Binding a strand and its flanks on a BTB domain

How does a small protein grip a surface that mixes greasy side chains, charged loops and a strand whose backbone needs hydrogen-bond partners? Whatever displaces water there has to suit both the shape and the polarity beneath it. That is our problem with this BTB domain-containing protein from Neoptera, and we start from a 79-residue minibinder. All the structures and binding effects we discuss are computed, not measured.

Here is the target: MLAISKTMDTGDDHFSLKWNNFRSSLTEGFHDFLQEEMMVDVTLAAEGKFLQAHKLVLSVCSPYFKNLFNVNPCKHPIVILKDVSHNELSYVLQFMYKGEVGVKHEELPSFLKLADTLKLKGLAGVKVEVSYIQNFSYFWWNMQNTHINFHLFSE

And here is the starting binder: MSEKEKKFLKEAREAYLENSEVLKERGADEIEEVYMNQDEDGNGVLELKFKDGPIFIALNKNIGVKERKKISIKEFFKD

In silico complex, binder last:
């Protein structure tokens, strides 16, 4: 939806045009391009498997990647991260593109360690207390030091 | 070469070999040059230059490299 308003200034009338939901529309588009592998310009490798991504998104969300790409400019780099699982890398990409990710509780400590290594905005330096919820339970955990909500699901 | 650098090269070689089959599928067949560097935070980065572009192998470990330096291909594959 478009919002239109009129602003008077000292010289001339002008109009302000505002795209409502601009940010969500844009981020949904980035995620769609990720899923369709459109305009991808970096390949991440782990455990002999590839993930495609966009250097811009990685750089905005991670100072680690920003520094890597600035020091080593390249049209389509391949980046191998040692000691990182394919699953953990997939969680990182989901978080960067969607702002949220569901992580199995047994994988959460290693994922958070990776987030620290990558200086992932919104996660680096965050500590999470994880408690086991027996069978058939789902619950929500909030990290109170930031505006981050972790959603823990178990069966 | 320092012990940290030797350890970094060994770990980088292992990461390269672990992914070598998929790299060949993407056209990364022959390494032309190898460089060792570190990022602004001191994390070691190995650059493997291929005809079609570079591959970066990154570790979250300080290796003490002050400036980007070339590593011979023979040295990279040496055990």
């Amino acid at each position: 939806m478009l919002a239109i308003s009129k602003t008077m200034d000292t010289g001339d009338d002008h109009f302000s045009l505002k795209w409502n939901n601009f940010r969500s529309s844009l981020t949904e588009g980035f995620h769609d391009f990720l899923q369709e592998e459109m305009m991808v310009d970096v390949t991440l490798a782990a455990e002999g498997k590839f993930l495609q991504a966009h250097k811009l998104v990685l750089s905005v969300c991670s100072p680690y990647f920003k520094n890597l790409f600035n020091v080593n400019p390249c049209k389509h780099p391949i980046v191998i991260l040692k000691d990182v699982s394919h699953n953990e890398l997939s969680y990182v990409l989901q978080f960067m593109y969607k702002g949220e990710v569901g992580v199995k509780h047994e994988e959460l400590p290693s994922f958070l360690k990776l987030a620290d290594t990558l200086k992932l905005k919104g996660l680096a330096g965050v500590k999470v207390e994880v408690s086991y919820i027996q069978n058939f339970s789902y619950f929500w955990w909030n990290m109170q030091n930031t505006h981050i909500n972790f959603h823990l699901f178990s069966e | 070469m320092s012990e940290k650098e030797k350890k970094f090269l060994k770990e980088a070689r292992e990461a390269y070999l672990e992914n070598s089959e998929v790299l060949k599928e993407r056209g990364a067949d022959e390494i032309e040059e190898v460089y060792m560097n570190q990022d602004e935070d001191g994390n070691g980065v190995l650059e493997l230059k291929f005809k079609d572009g570079p591959i970066f192998i990154a570790l979250n470990k300080n290796i003490g490299v002050k400036e980007r330096k070339k590593i011979s291909i023979k040295e990279f594959f040496k055990d």

In the starting model, the binder's third strand pairs with the target strand running from Ile78 to Leu81, while its first helix lies over target Gly48 and Phe50. Each variant is built on the current lead and compared with it.

1. We begin with I57L, in the binder's third strand, where Ile57 rests against target Ile80. The change is expected to reduce affinity. The model no longer places the binder reliably. Leucine is just as greasy, so the loss may reflect isoleucine's shape: branching at the beta carbon suits a strand.

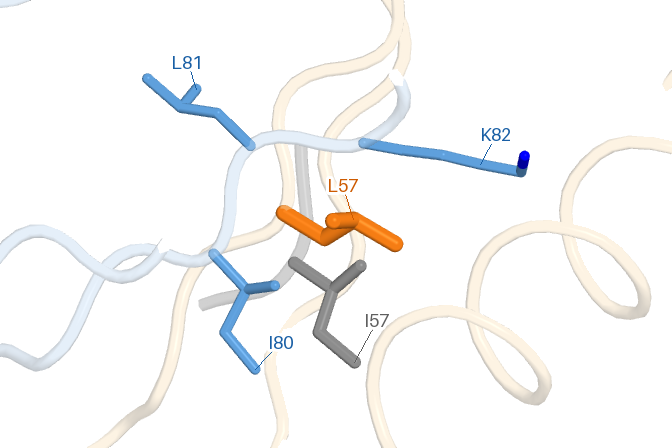
Close-up of I57L beside target Ile80, Leu81 and Lys82, with the old side chain in gray, the new one in orange and target residues in blue. Here and below, any dashes link polar atoms that lie close in one sampled model; some don't hold up in repeat predictions, and the text doesn't count them.

2. A15I takes us to the first helix, where binder Ala15 only grazes target Ile80 and Lys82. This variant is predicted to bind worse. No dependable binding arrangement emerges, perhaps because there is too little room for isoleucine.

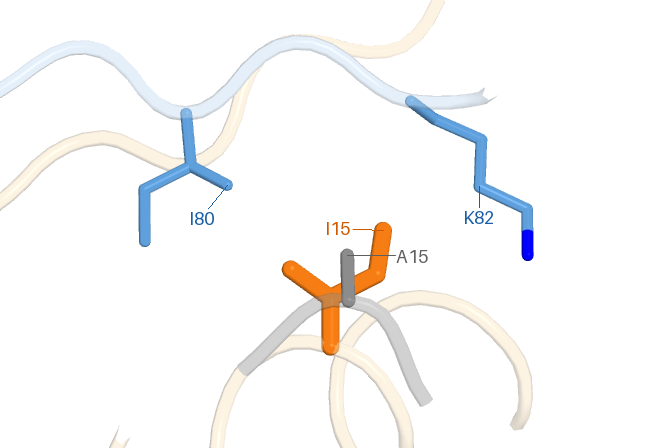
A15I with target Ile80 and Lys82.

3. I57N puts an amide in place of the binder isoleucine that leans on target Ile80. The modelled interaction gets much weaker, and the binder's placement is uncertain. Asparagine offers neither a hydrophobic surface nor beta branching, which plausibly explains the cost.

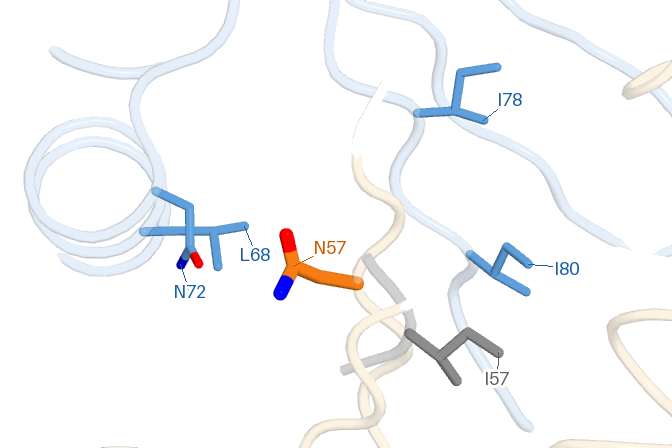
I57N with target Leu68, Asn72, Ile78 and Ile80.

4. Now consider F56Q. Binder Phe56 sits against target Leu68, Asn72 and Pro77, and its backbone hydrogen-bonds to Ile78 and Ile80. The change is predicted to be deleterious, leaving no trustworthy complex. Glutamine could keep the backbone bonds, so the missing ring is the likelier cause.

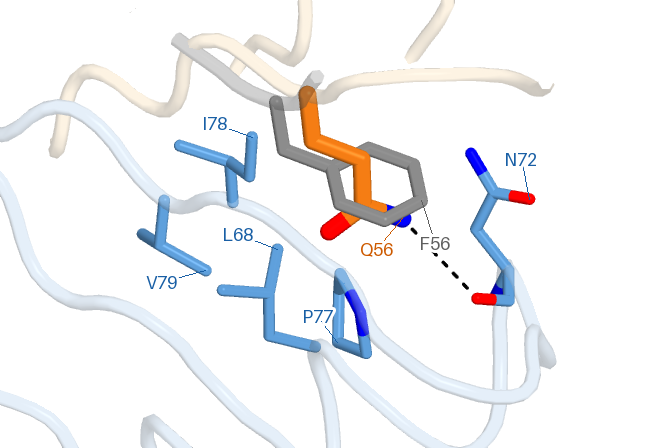
F56Q with target Leu68, Asn72, Pro77, Ile78 and Val79.

5. With I57Y, an aromatic ring replaces the binder side chain touching target Ile80. It underperforms badly in silico, with no well-defined docking. Taken with leucine and asparagine, this suggests that position 57 needs a compact, beta-branched hydrophobe.

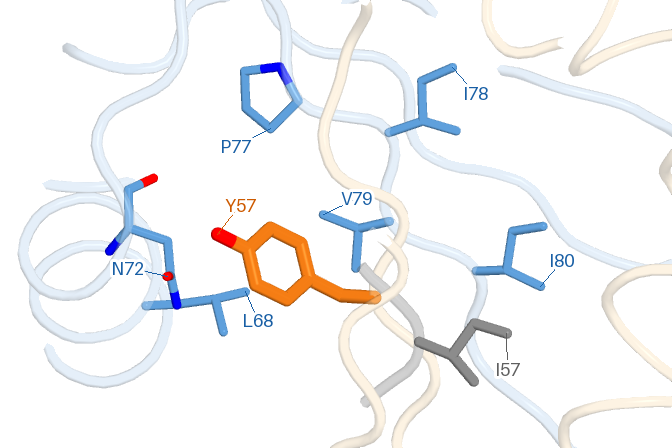
I57Y with target Leu68, Asn72 and Pro77 through Ile80.

6. Next is V22A/I55D/F56L/A58Q. Binder Val22 touches target Gly48 and Phe50, Ile55 covers Ile78 and Ile80, Phe56 lies against Leu68, Asn72 and Pro77, and Ala58 pairs its backbone with Ile80. The set is expected to reduce affinity sharply, and the complex is poorly defined. Placing aspartate against the target's isoleucines looks costly, though we cannot separate it from the other changes.

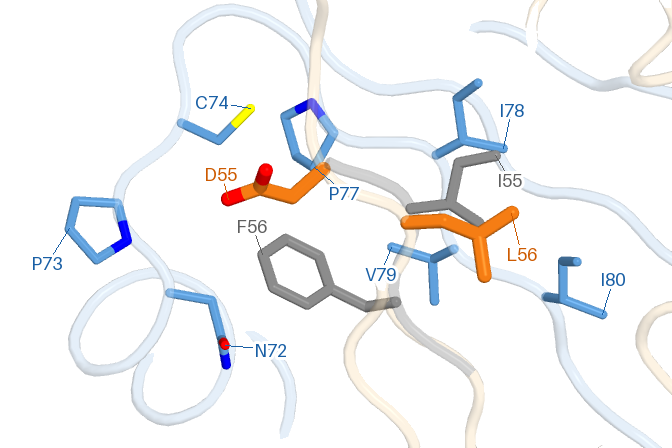
F56L and I55D with target Asn72, Pro73, Cys74 and Pro77 through Ile80.

7. E11D/E14D/E18D/L59H shortens three acids on the binder's helix and alters the third strand. Glu14 forms a salt bridge with target Lys82, which Leu59 also touches and Glu11 brushes; Glu18 skims target Glu47 and Gly48. The variant is predicted to bind far worse, and the model cannot settle on a position for it. Aspartate's shorter reach and poorer fit in helices may contribute, as may the histidine.

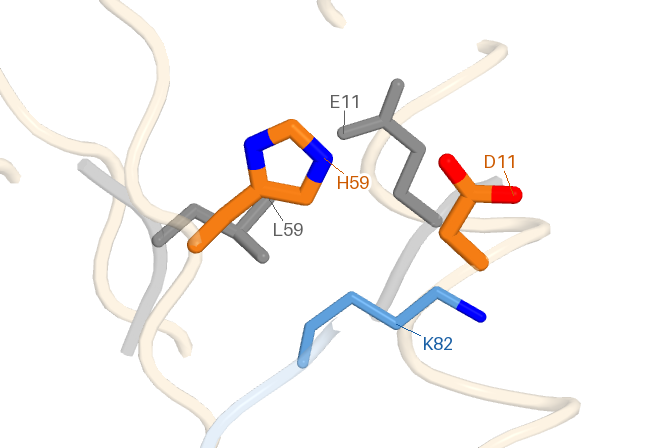
L59H and E11D with target Lys82.

8. P54I sits at the start of the binder's third strand, where Pro54 touches target Cys74. Here the modelled interaction gets much stronger. Ile54 contacts target Asn72 and Cys74 and forms a backbone hydrogen bond with Ile78, while binder Glu47 gains a hydrogen bond to Asn72. Proline lacks a backbone NH, so replacing it probably lets the strand pairing extend. This becomes the current lead.

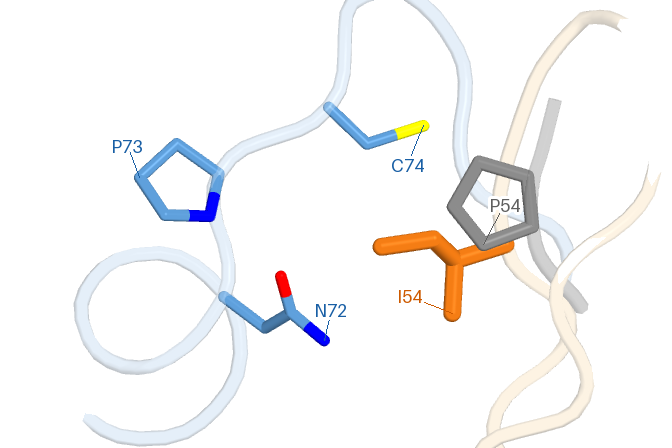
P54I with target Asn72, Pro73 and Cys74.

9. On to L23A/E25W/D39Q/F56R. Binder Leu23 meets target Ile78 and Ile80, and Phe56 now reaches Val79 as well. Glu25 lies just within reach of target Phe50, as Asp39 does of Tyr64 and Asn67. The combination is predicted to be strongly deleterious, with no credible docking. Trimming Leu23 and putting a charge at position 56 could each spoil hydrophobic packing.

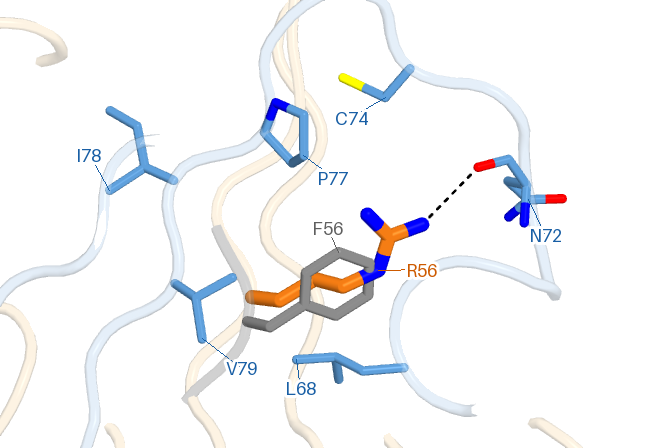
F56R with target Leu68, Asn72, Cys74, Pro77, Ile78 and Val79.

10. A15V/V22M/I55V/F56I exchanges hydrophobes for hydrophobes. Binder Ala15 grazes target Ile80 and Lys82, Val22 spans Gly48 to Phe50, Ile55 covers Ile78 and Ile80, and Phe56 contacts Leu68, Asn72, Pro77 and Val79. The variant underperforms in silico. Val15 packs more closely and Val55 keeps its partners, but Met22 retains only Phe50 and Ile56 loses Pro77. Binder Asn19 also loses its hydrogen bond to target Gly48, and binder Phe50 leaves target Ile78. These scattered losses may add up.

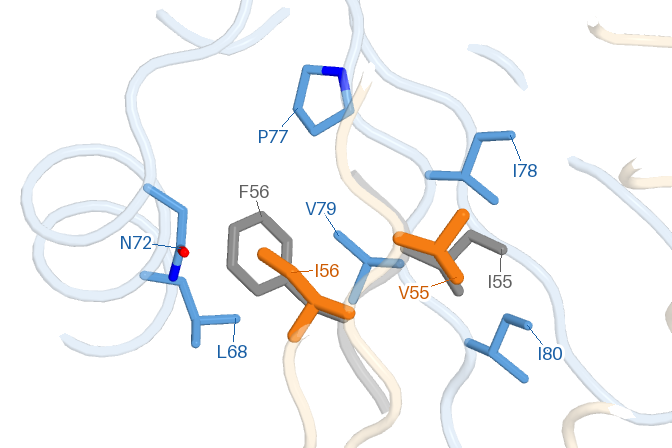
F56I and I55V with target Leu68, Asn72 and Pro77 through Ile80.

11. In E14K/E40M/F50Y/L59A, binder Glu14 and Leu59 start out engaging target Lys82, Glu40 touches Asn67, and the binder's own Phe50 touches Ile78. The set is predicted to be neutral, so the current lead stays. Met40 and Tyr50 keep those contacts, Lys14 finds no lasting partner, and Ala59 merely brushes target Tyr64. Those Lys82 contacts seem dispensable, unless the other changes compensate.

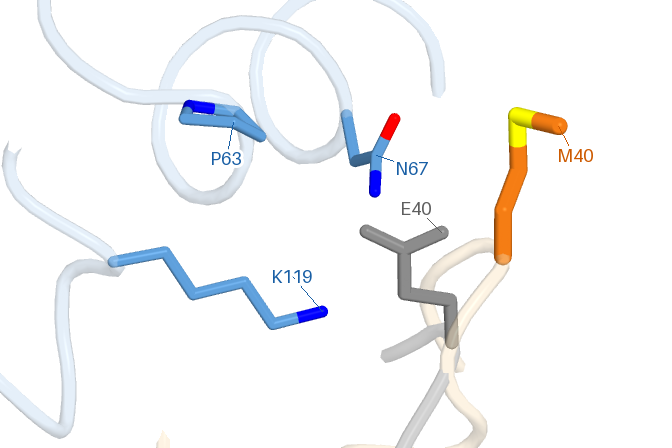
E40M with target Pro63, Asn67 and Lys119.

12. Take N19Y/E30K/K61M/V65L. Binder Asn19 lies on target Ala45 and Ala46 and hydrogen-bonds to the backbone from Ala46 to Gly48; the other three are loop residues without steady target contacts. The set is expected to enhance affinity, and all four changes carry forward. Tyr19 spreads across target Ala45, Gly48, Phe50 and Ile80 while keeping the bond to Gly48. Binder Asp39 gains target Tyr64, and Asn60 trades its bond to Thr117 for one to Asp83. Tyrosine, combining a ring with a polar tip, is the likeliest contributor because the loop positions stay clear of the target, but it is not tested alone.

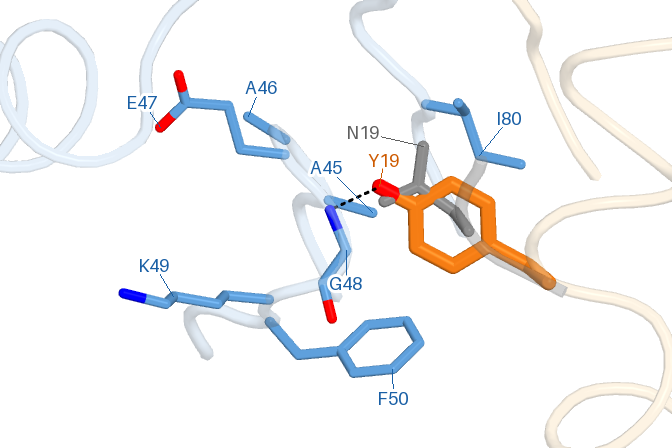
N19Y with target Ala45 through Phe50 and Ile80.

13. Then comes V22K/V45I/G53S/I55V. Binder Val22 touches target Phe50 and Ile55 covers Ile78 and Ile80, whereas Val45 hardly reaches Tyr64 and Leu68, or Gly53 Cys74. This variant outperforms the current lead in silico and replaces it. Lys22 keeps Phe50 and hydrogen-bonds to the Gly48 backbone, Ile45 settles onto Tyr64 and Leu68, Val55 holds its contacts, and Ser53 remains marginal. Binder Glu18 also gains a salt bridge to target Lys82. Added reach at positions 22 and 45 could explain the gain, though neither is isolated.

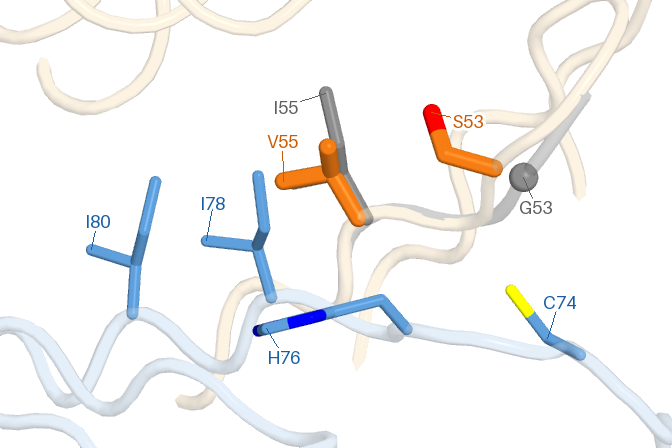
I55V and G53S with target Cys74, His76, Ile78 and Ile80.

14. In Y19L/K22V/N43E/I54P, binder Tyr19 and Lys22 start on target Phe50 with bonds to the Gly48 backbone, Ile54 pairs with Ile78, and Asn43 has no steady partner. Predicted binding is far worse, and the binder's position becomes doubtful. Leucine and valine cannot make those side-chain hydrogen bonds, and proline probably interrupts the strand pairing.

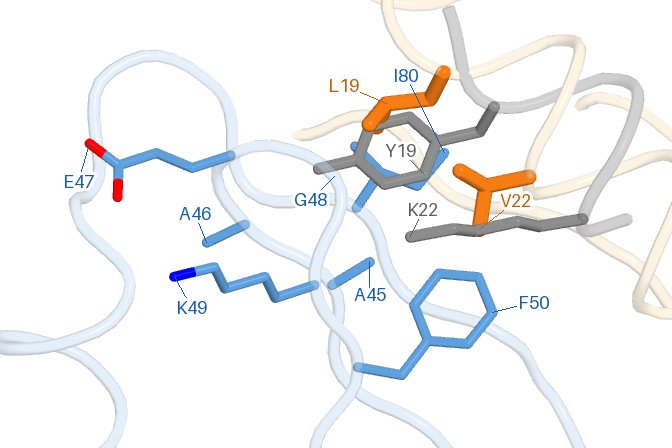
Y19L and K22V with target Ala45 through Phe50 and Ile80.

15. Consider I45D/I54P/V55I/M61K. Binder Ile45 rests on target Tyr64 and Leu68, Ile54 bonds to Ile78, Val55 covers Ile78 and Ile80, and Met61 stays off the interface. The modelled interaction weakens greatly. Asp45 scarcely meets Leu68, Ile55 only skims Ile78, and Pro54 touches Cys74 and Pro77 but lacks the backbone bond. The links to target Lys82 from Glu18, Tyr64 from Asp39 and Asp83 from Asn60 also vanish. Both the proline and a charge facing a hydrophobic patch are plausible causes.

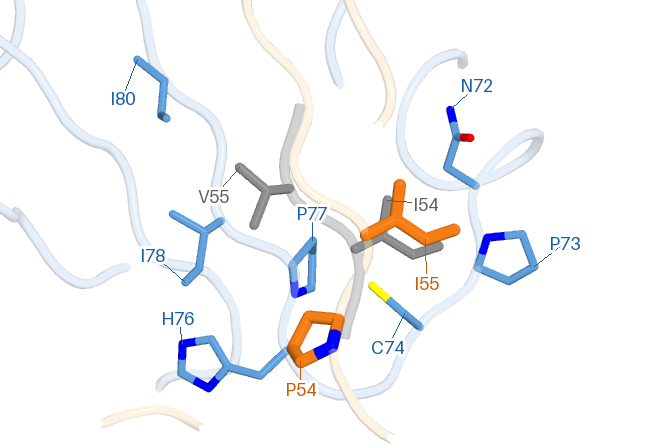
I54P and V55I with target Asn72, Pro73, Cys74, His76, Pro77, Ile78 and Ile80.

16. Y19W/K22Q/E47A/L59V alters binder Tyr19 and Lys22, which lie on target Phe50 and bond to the nearby loop backbone, along with Glu47, bonded to Asn72, and Leu59, against Lys82. The variant is expected to reduce affinity. Trp19 spreads widely and Gln22 keeps Phe50, but neither hydrogen-bonds to the loop. Ala47 and Val59 nearly lose their partners, and binder Glu18 loses its salt bridge. Broader packing apparently does not repay the missing polar contacts.

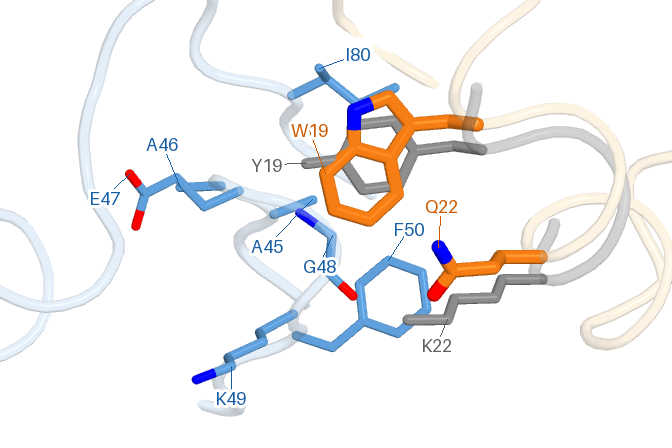
Y19W and K22Q with target Ala45 through Phe50 and Ile80.

The best design overall is variant 13, which carries N19Y/V22K/E30K/V45I/G53S/P54I/I55V/K61M/V65L. It is predicted to bind far better than the start, with a confidently modelled interface.

Its sequence is: MSEKEKKFLKEAREAYLEYSEKLKERGADKIEEVYMNQDEDGNGILELKFKDSIVFIALNMNIGLKERKKISIKEFFKD

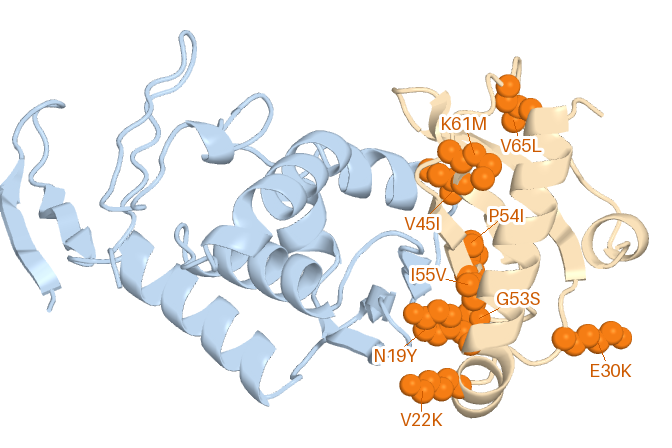
The final complex, with the target in pale blue, the binder in pale orange and side chains that differ from the start as orange spheres.

So what does this target want? The predictions favor, above all, a binder strand whose backbone pairs with target Ile78 through Lys82. That means isoleucine rather than proline at binder position 54, valine or isoleucine at 55, phenylalanine at 56 and isoleucine at 57. Of these, the single changes support 54, 56 and 57 most directly.

Around that strand, with evidence from combined changes only, the predictions favor Tyr19 and Lys22, which both cover target Phe50 and hydrogen-bond to the neighboring loop, and Ile45 against target Tyr64 and Leu68. In the best model, binder Leu23 adds packing on Ile78, while Glu18, Asp41 and Glu47 supply polar links to target Lys82, Lys119 and Asn72. The models argue against a bulky residue at 15, polar or charged side chains at 45 and 55 to 57, and giving up hydrogen bonds for a larger ring.